# Side-chain requirements for a minibinder against a putative phage-associated protein

The target was a putative phage-associated protein from *Butyricimonas faecihominis*, possibly a single domain of it. Its site was largely helical, mixing tyrosines and aliphatic residues with several basic side chains, and included one short stretch of loop.

Target sequence: MKSEAIALANYFVDLAKRDNKPLRQWGLMKRVYITYGFYLALYDKSILDPTVDRVEAWDKGPVITTVQEQFKYYKGDITGKASIGDETPELTDNSVKAVADMVWKRYTGYTDQQLVDLLHREGTPWSLCYRKGANATIPDLYTKTYYLKIVENLRARKANEQ

Starting 63-residue minibinder: DDEDDADDANSNADNISDEEAAKISSELVSGGMTKEQFMKALSSGKFKSFTMLQLRALHERLQ

Backbone model:
Amino acid sequence: MKSEAIALANYFVDLAKRDNKPLRQWGLMKRVYITYGFYLALYDKSILDPTVDRVEAWDKGPVITTVQEQFKYYKGDITGKASIGDETPELTDNSVKAVADMVWKRYTGYTDQQLVDLLHREGTPWSLCYRKGANATIPDLYTKTYYLKIVENLRARKANEQ
Amino acid sequence: DDEDDADDANSNADNISDEEAAKISSELVSGGMTKEQFMKALSSGKFKSFTMLQLRALHERLQ
């Protein structure tokens, strides 16, 4: 699968505009990472291309480097989509859109700091890989395994609420 | 409304102890489990009761 990272970021910019919600670079980054994690768990596929995308543990949480490169100059609210050359990447895969929609809905009430705190918790892929100053790689298998556990817990919780 | 990540606490409550994980891990290491075998087993759900920290600890002991 070709990398969908920038298309996914642009999709969240669209959703933020639609809902009149502020979106800043770190909040965008964390939503893209979380979507990447759920997609690995739900579809056993990556939305990233390892020849161009890196997933790294930075001080403020997981970073997908291609997204960081496109949005790093925003000091405040993101006001526009990223372009690659003369193209503005857009999601075309309905399964990626569906997971993005679920992530948007599930975490719409989180502040950027709450998302950072969520992804910093002990036992998260970030916490297992982070070393100060190293920008250490977060292996996709760690992210997949973590989000499989989240999916299983969510399914078990839903079943118990019947 | 769903709590944002009560699953974190619930996941920890359902996992095996560090002592039990260490025992199983030692058996797998002395049985010759490779990193490739570990990755396949992990992908197939073999280690559902392990915490992420326990999984990392096992992974680091394999060749």

The binder approached this site with an acidic N-terminal loop, helices 2 and 3, and the loop connecting them. In each step, swaps were made in the best design so far, called the parent, and the variant was compared with it. All structures, and all gains, losses and ties in binding, were computed rather than measured.

## Helices 2 and 3 and the acidic loop

The first step combined L42R/F47S/E60N. In the parent, L42 in helix 2 lay against target L141 and T145, while F47 in the connecting loop and E60 in helix 3 only grazed target K149 and Y142, respectively. Predicted binding was reduced, and the variant could not be placed reliably on the target. A charged arginine may have suited the leucine's largely nonpolar surroundings poorly, although the swaps were not separated.

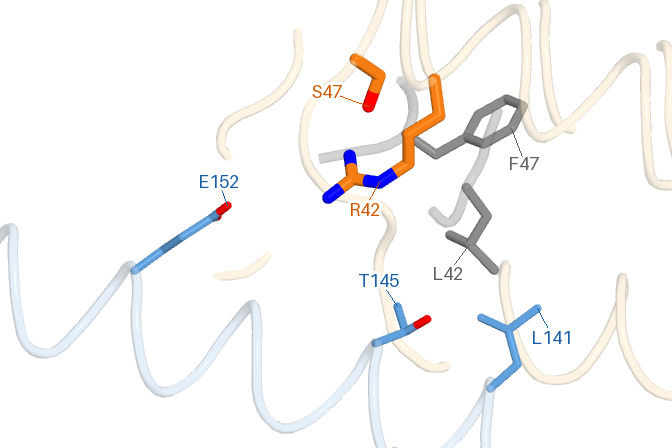
L42R/F47S on the parent's pose near target L141, T145 and E152, with old side chains gray, new ones orange and target residues blue. Throughout, dashed lines are the polar contacts of just the one model drawn; the text follows the consensus of the predictions, so the two can differ.

L42F/R56Y altered the same leucine together with R56 in helix 3, which hydrogen-bonded to the backbone of target L128 and rested on L128 and Y142. The pair was predicted to be deleterious, and no dependable pose emerged. Either ring might have been too bulky for its place.

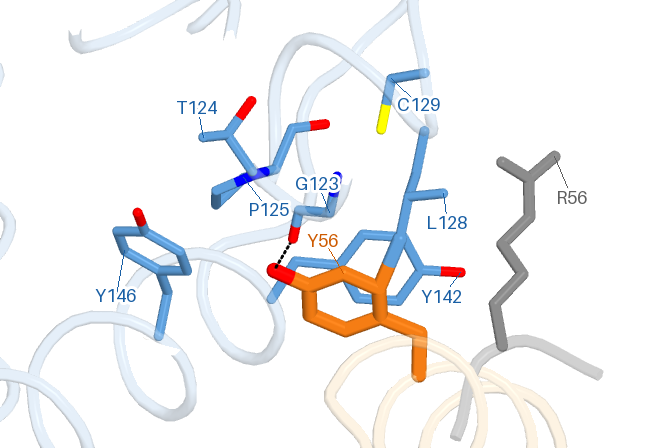
R56Y among target P125, L128, C129 and Y142.

Next came D4K/D7F/F47M. Binder D4 had no persistent partner, D7 brushed target R106 and I150, and F47 brushed target K149. Predicted binding was essentially unchanged. F7 settled against target F38, R106, I150 and L154, and the backbone of binder D2 bonded to target R157. However, M47 made no lasting contact and K4 lay near the like-charged target R121, which may have offset the added packing.

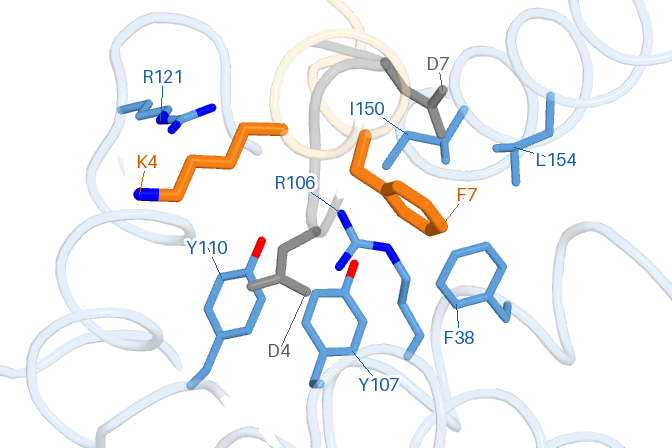
D7F and D4K near target F38, R106, R121, I150 and L154, with the parent overlaid on the new pose.

In D5G/A6F/L53M, the replaced aspartate had formed a salt bridge with target R121, the alanine had skimmed target R157, and the helix 3 leucine had packed against target E122 and L128. The net effect was predicted to be neutral. G5 gave up the salt bridge and M53 retained only E122, but F6 reached target Y107 and L118. Binder D4 also paired with target R157, and binder N12 with target N153, so gains plausibly balanced losses.

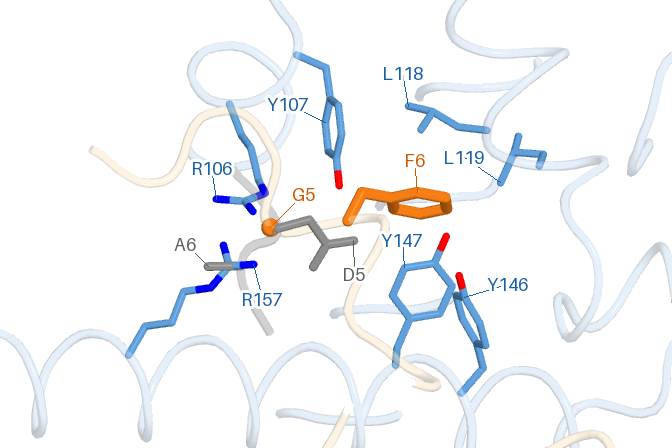
A6F and D5G near target Y107, L118 and R157, with the parent overlaid on the new pose.

L42Y/R56I again replaced the leucine on target L141 and T145 and the arginine bonded to target L128. Predicted binding fell, leaving the pose uncertain. Tyrosine may have crowded position 42, and isoleucine lacks both the reach and the hydrogen-bond donors of arginine.

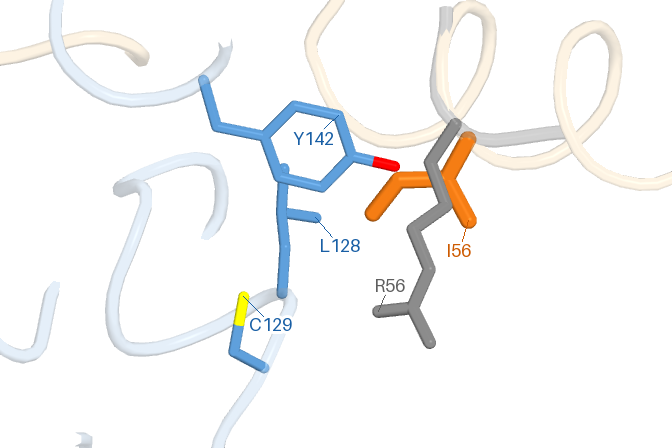
R56I on the parent's pose beside target L128, C129 and Y142.

## The connecting loop and the target surface around Y142

D2E/L53F lengthened an aspartate with no regular partner and enlarged the leucine on target E122 and L128. This left predicted binding about where it had been. E2 remained unengaged, while F53 kept the leucine's partners and added target G123, suggesting room for a ring but little reward for it.

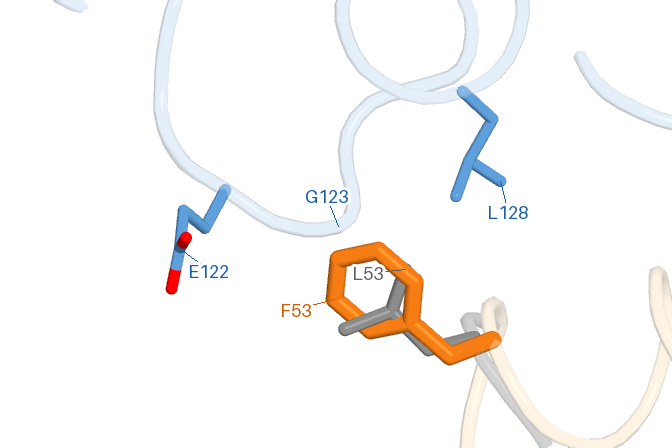
L53F against target E122, G123 and L128.

The following step was K48L/H59F. Binder K48, in the connecting loop, bonded through its backbone to target K149, and H59 in helix 3 hydrogen-bonded to target Y142. The swaps were predicted to be neutral. L48 preserved the backbone bond, which needs no particular side chain, and leaned on target E152 and N153. F59 exchanged the hydrogen bond for packing on target L141 and Y142. Among smaller shifts, binder A9 gained a backbone bond to target K149 and binder M52 left target Y142. Added packing may have compensated for the losses.

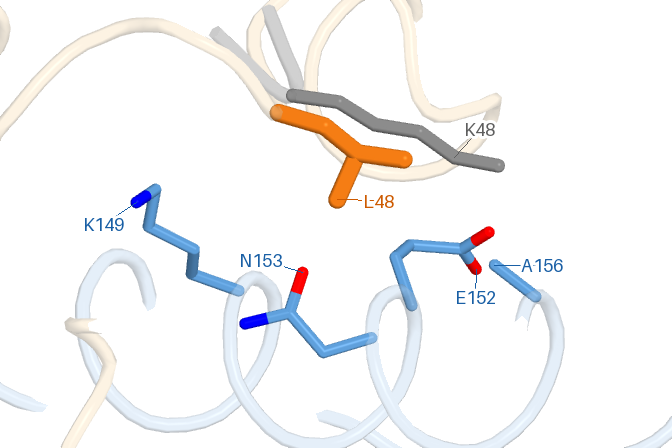
K48L near target K149, E152 and N153, with the parent overlaid on the new pose.

N10V/F50K/R56Q changed an unengaged asparagine, a connecting-loop phenylalanine whose backbone bonded to target K149, and the arginine on target L128. Binding was predicted to be reduced, with no trustworthy placement of the binder. Glutamine may have been too short at position 56, or lysine unwelcome near target K149.

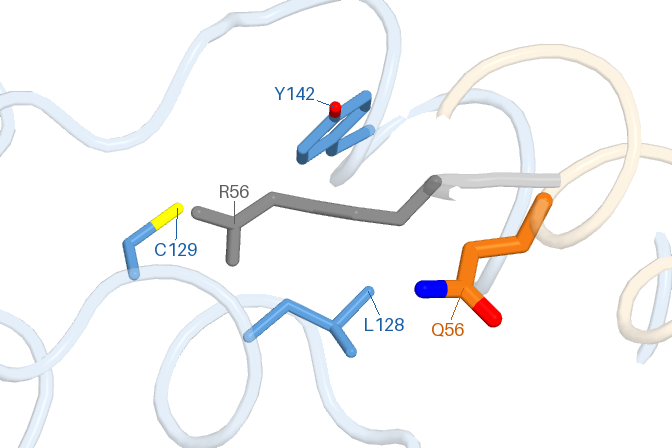
R56Q on the parent's pose beside target L128, C129 and Y142.

## Target R106, Y107 and Y142

D7E/H59E put glutamate in place of both the aspartate that grazed target R106 and I150 and the histidine bonded to target Y142. Predicted binding was greatly improved, and this variant became the parent. E7 formed a salt bridge with target R106, hydrogen-bonded to Y107, packed on Y107 and L118, and bonded through its backbone to Y146. E59 kept the bond to target Y142. Binder N12 gained a bond to target N153, while binder L53 left target L128. The extra methylene at position 7 probably helped the carboxylate reach its partners, and a carboxylate at 59 should accept a tyrosine hydroxyl well, but their shares were not resolved.

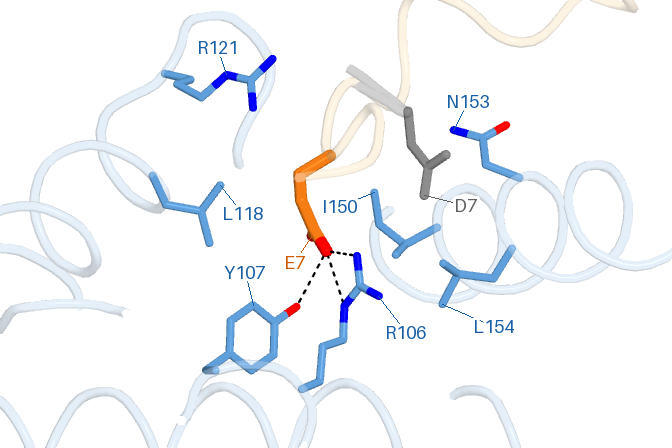
D7E among target R106, Y107, L118 and I150.

In this parent, N10 lightly touched target E122 and G123, and E59 bonded to target Y142. Replacing them in N10A/E59H was predicted to be strongly deleterious. No reliable pose remained to show which loss mattered.

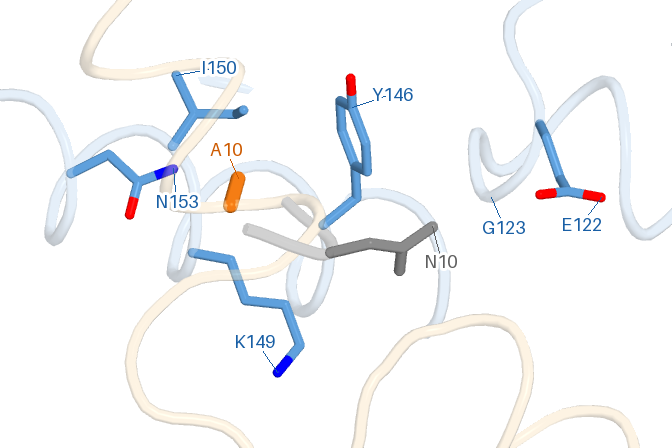
N10A on the parent's pose near target E122, G123 and Y146.

S49N/E59H paired the same reversal at target Y142 with a swap of a connecting-loop serine that had no consistent contact. Predicted binding dropped sharply. N49 was equally unengaged and H59 still bonded to Y142, so the contacts did not explain the loss. The acidic charge at 59 may have mattered on this basic site, though an effect of N49 on the loop could not be excluded.

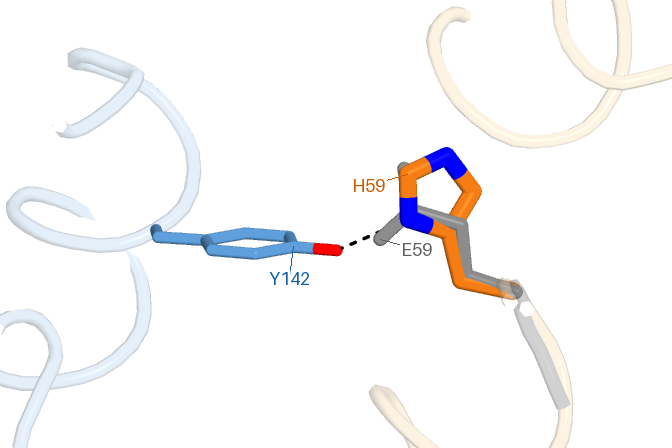
E59H beside target Y142.

E7D/E36K/E59H reverted both glutamates, one engaged around target R106 and Y107 and the other with target Y142, and reversed the charge of E36, a helix 2 residue with no stable partner. The result was a large reduction in predicted binding. D7 retained the glutamate's contacts and K36 made none, but H59 hardly met Y142, and binder N12 lost target N153. Because aspartate could make the same contacts here, the weakened hold at 59 and the loss of negative charge were the likelier causes.

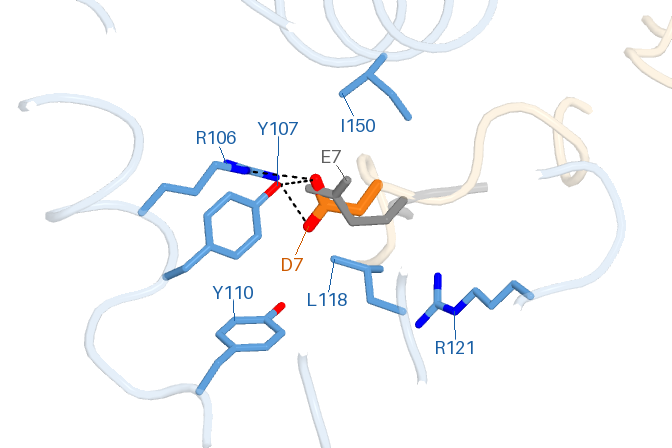
E7D among target R106, Y107 and L118.

E7D/F38I shortened the glutamate at target R106 and Y107 and replaced binder F38, a helix 2 residue in marginal contact with target Y142. Predicted binding was greatly reduced, and the pose became unreliable. E59 was therefore not sufficient in this variant. The shorter acid could have been responsible, as could disturbed packing within the binder.

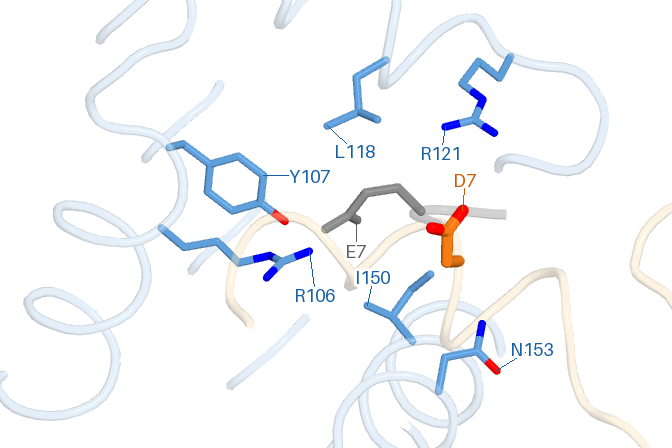
E7D on the parent's pose near target R106, Y107 and L118.

N10A/S11N/E59H changed the asparagine skirting target E122 and G123, its unengaged neighbor, and the glutamate on target Y142. It was predicted to be markedly deleterious. A10 nonetheless packed on target Y146, N11 bonded to the backbone of target E122, and H59 both bonded to and packed on Y142. Binder D8 traded a backbone bond to target N153 for a salt bridge with target R121. These contacts gave no clear reason for the decline, but the loss of E59 was again a common factor.

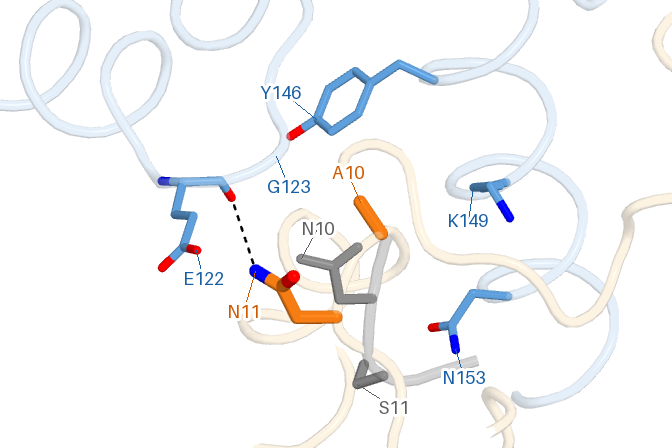
N10A and S11N near target E122, G123 and Y146.

## The target helix from Y146 to R157

Before E3R/N12F/R56K, binder E3 grazed target R157, N12 hydrogen-bonded to target E152 and N153, and R56 held target L128. Predicted binding was about unchanged. R3 sat near the like charge of R157, F12 packed on the asparagine's former partners, and K56 lay on target L128 and Y142 without the backbone bond. Binder E7 lost target R106 and Y107, while binder D1, D4 and D5 picked up target R157, L118 and Y107, respectively. The acidic loop appeared able to redistribute its contacts, and lysine seemed an adequate substitute at 56.

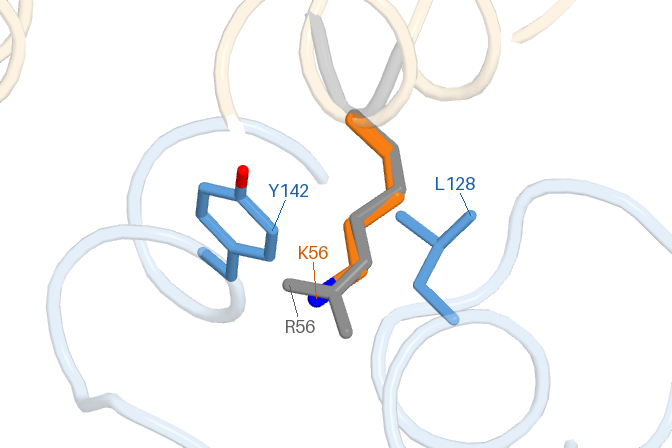
R56K beside target L128 and Y142.

A6P/A9I/L42V involved an alanine just touching target N153, another lying on target Y146 and K149, and the leucine now on target L141 and Y142. The combination was predicted to be strongly beneficial and was adopted as the parent. P6 packed against target L154 and R157 and bonded through its backbone to N153. I9 kept the alanine's partners with a larger nonpolar surface, and V42 retained target L141. Binder D5 formed a salt bridge with target R121, although binder E7 and D8 lost backbone bonds. Proline may have stiffened the loop while isoleucine filled space, but no swap was tested alone.

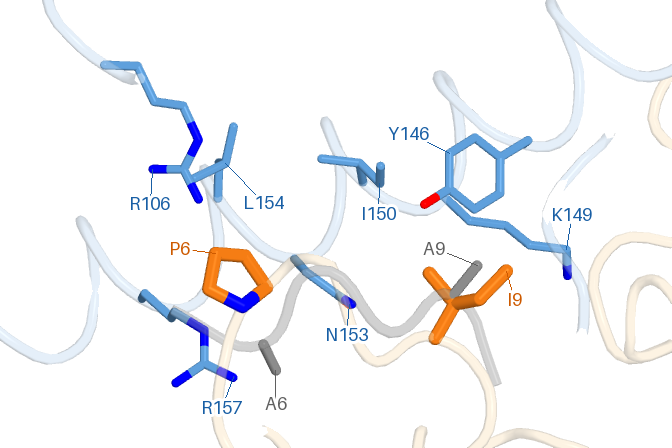
A6P and A9I along target Y146, K149, N153, L154 and R157.

D2E/I9Y altered the unengaged aspartate and the isoleucine on target Y146 and K149. Predicted binding was much reduced, with no credible pose. Since D2E had been tolerated in an earlier combination, a tyrosine too large for this position was the more probable cause.

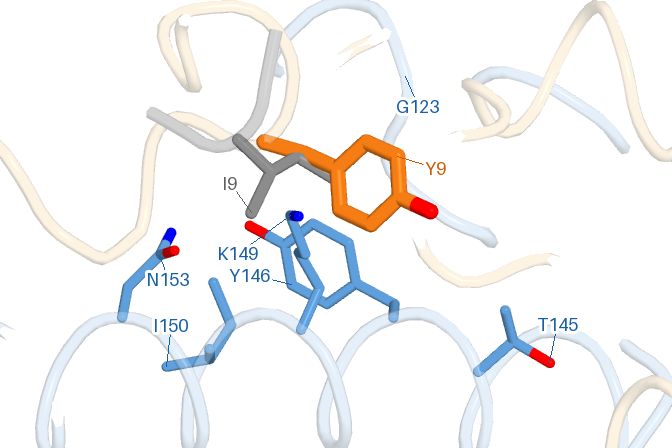
I9Y on the parent's pose near target Y146, K149 and I150.

D2Q/M52L/E59M changed that same aspartate, the glutamate on target Y142, and M52 in helix 3, which nestled among target G123, L128, Y142, T145, Y146 and K149. Its predicted effect was severely deleterious. Q2 stayed unengaged, and M59 packed on Y142 without a hydrogen bond. L52 lost target G123, L128 and Y142 while gaining T124 and P125, and binder L53 left target E122. New contacts with target L141, K144 and T145 apparently did not compensate. Branching at 52 and the removal of acidic groups were both plausible causes.

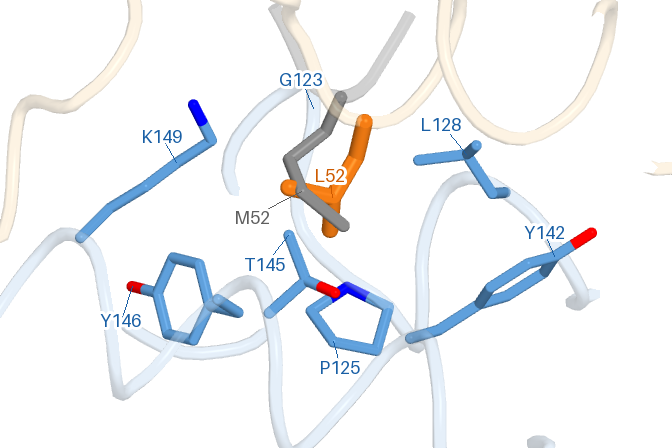
M52L among target G123, P125, L128, Y142, T145, Y146 and K149.

## What the predictions favored

The best design carried A6P/D7E/A9I/L42V/H59E. Its predicted binding was greatly improved over the start, and its interface was modelled with confidence.

Final sequence: DDEDDPEDINSNADNISDEEAAKISSELVSGGMTKEQFMKAVSSGKFKSFTMLQLRALEERLQ

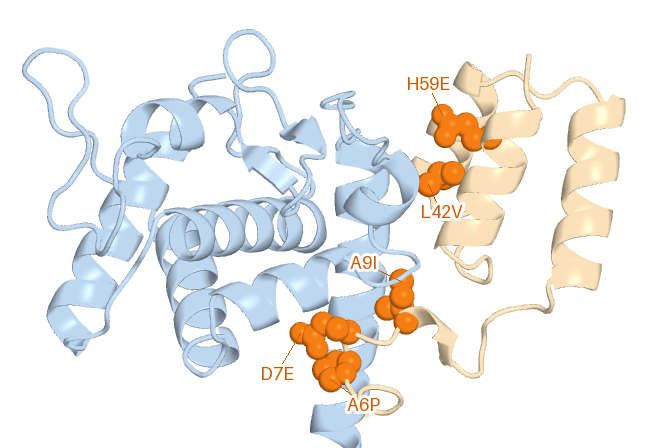
The final complex, with the target pale blue, the binder pale orange and side chains that differ from the start as orange spheres.

The predictions favored an acidic N-terminal loop with well-placed nonpolar residues: glutamate at binder position 7 for target R106 and Y107, proline at 6 against target L154 and R157, and isoleucine at 9 on target Y146 and K149. Binder D5 paired with target R121 but was replaceable in one combination. In the connecting loop, positions 48 and 50 held target K149 through their backbones.

On the helices, the predictions favored a modest aliphatic residue at 42, beside binder M39 on target L141, methionine at 52 in the hollow lined by target L128, Y142 and Y146, and a long basic side chain at 56. Position 53 accepted several hydrophobic residues. Glutamate at 59, facing target Y142, had the most consistent support, since every variant that gave it up showed a large predicted loss.

Although all came from combined swaps, the predicted losses argued against aromatic or basic residues at 42, tyrosine at 9, leucine at 52, uncharged residues at 56, and shortening or replacing the glutamates at 7 and 59.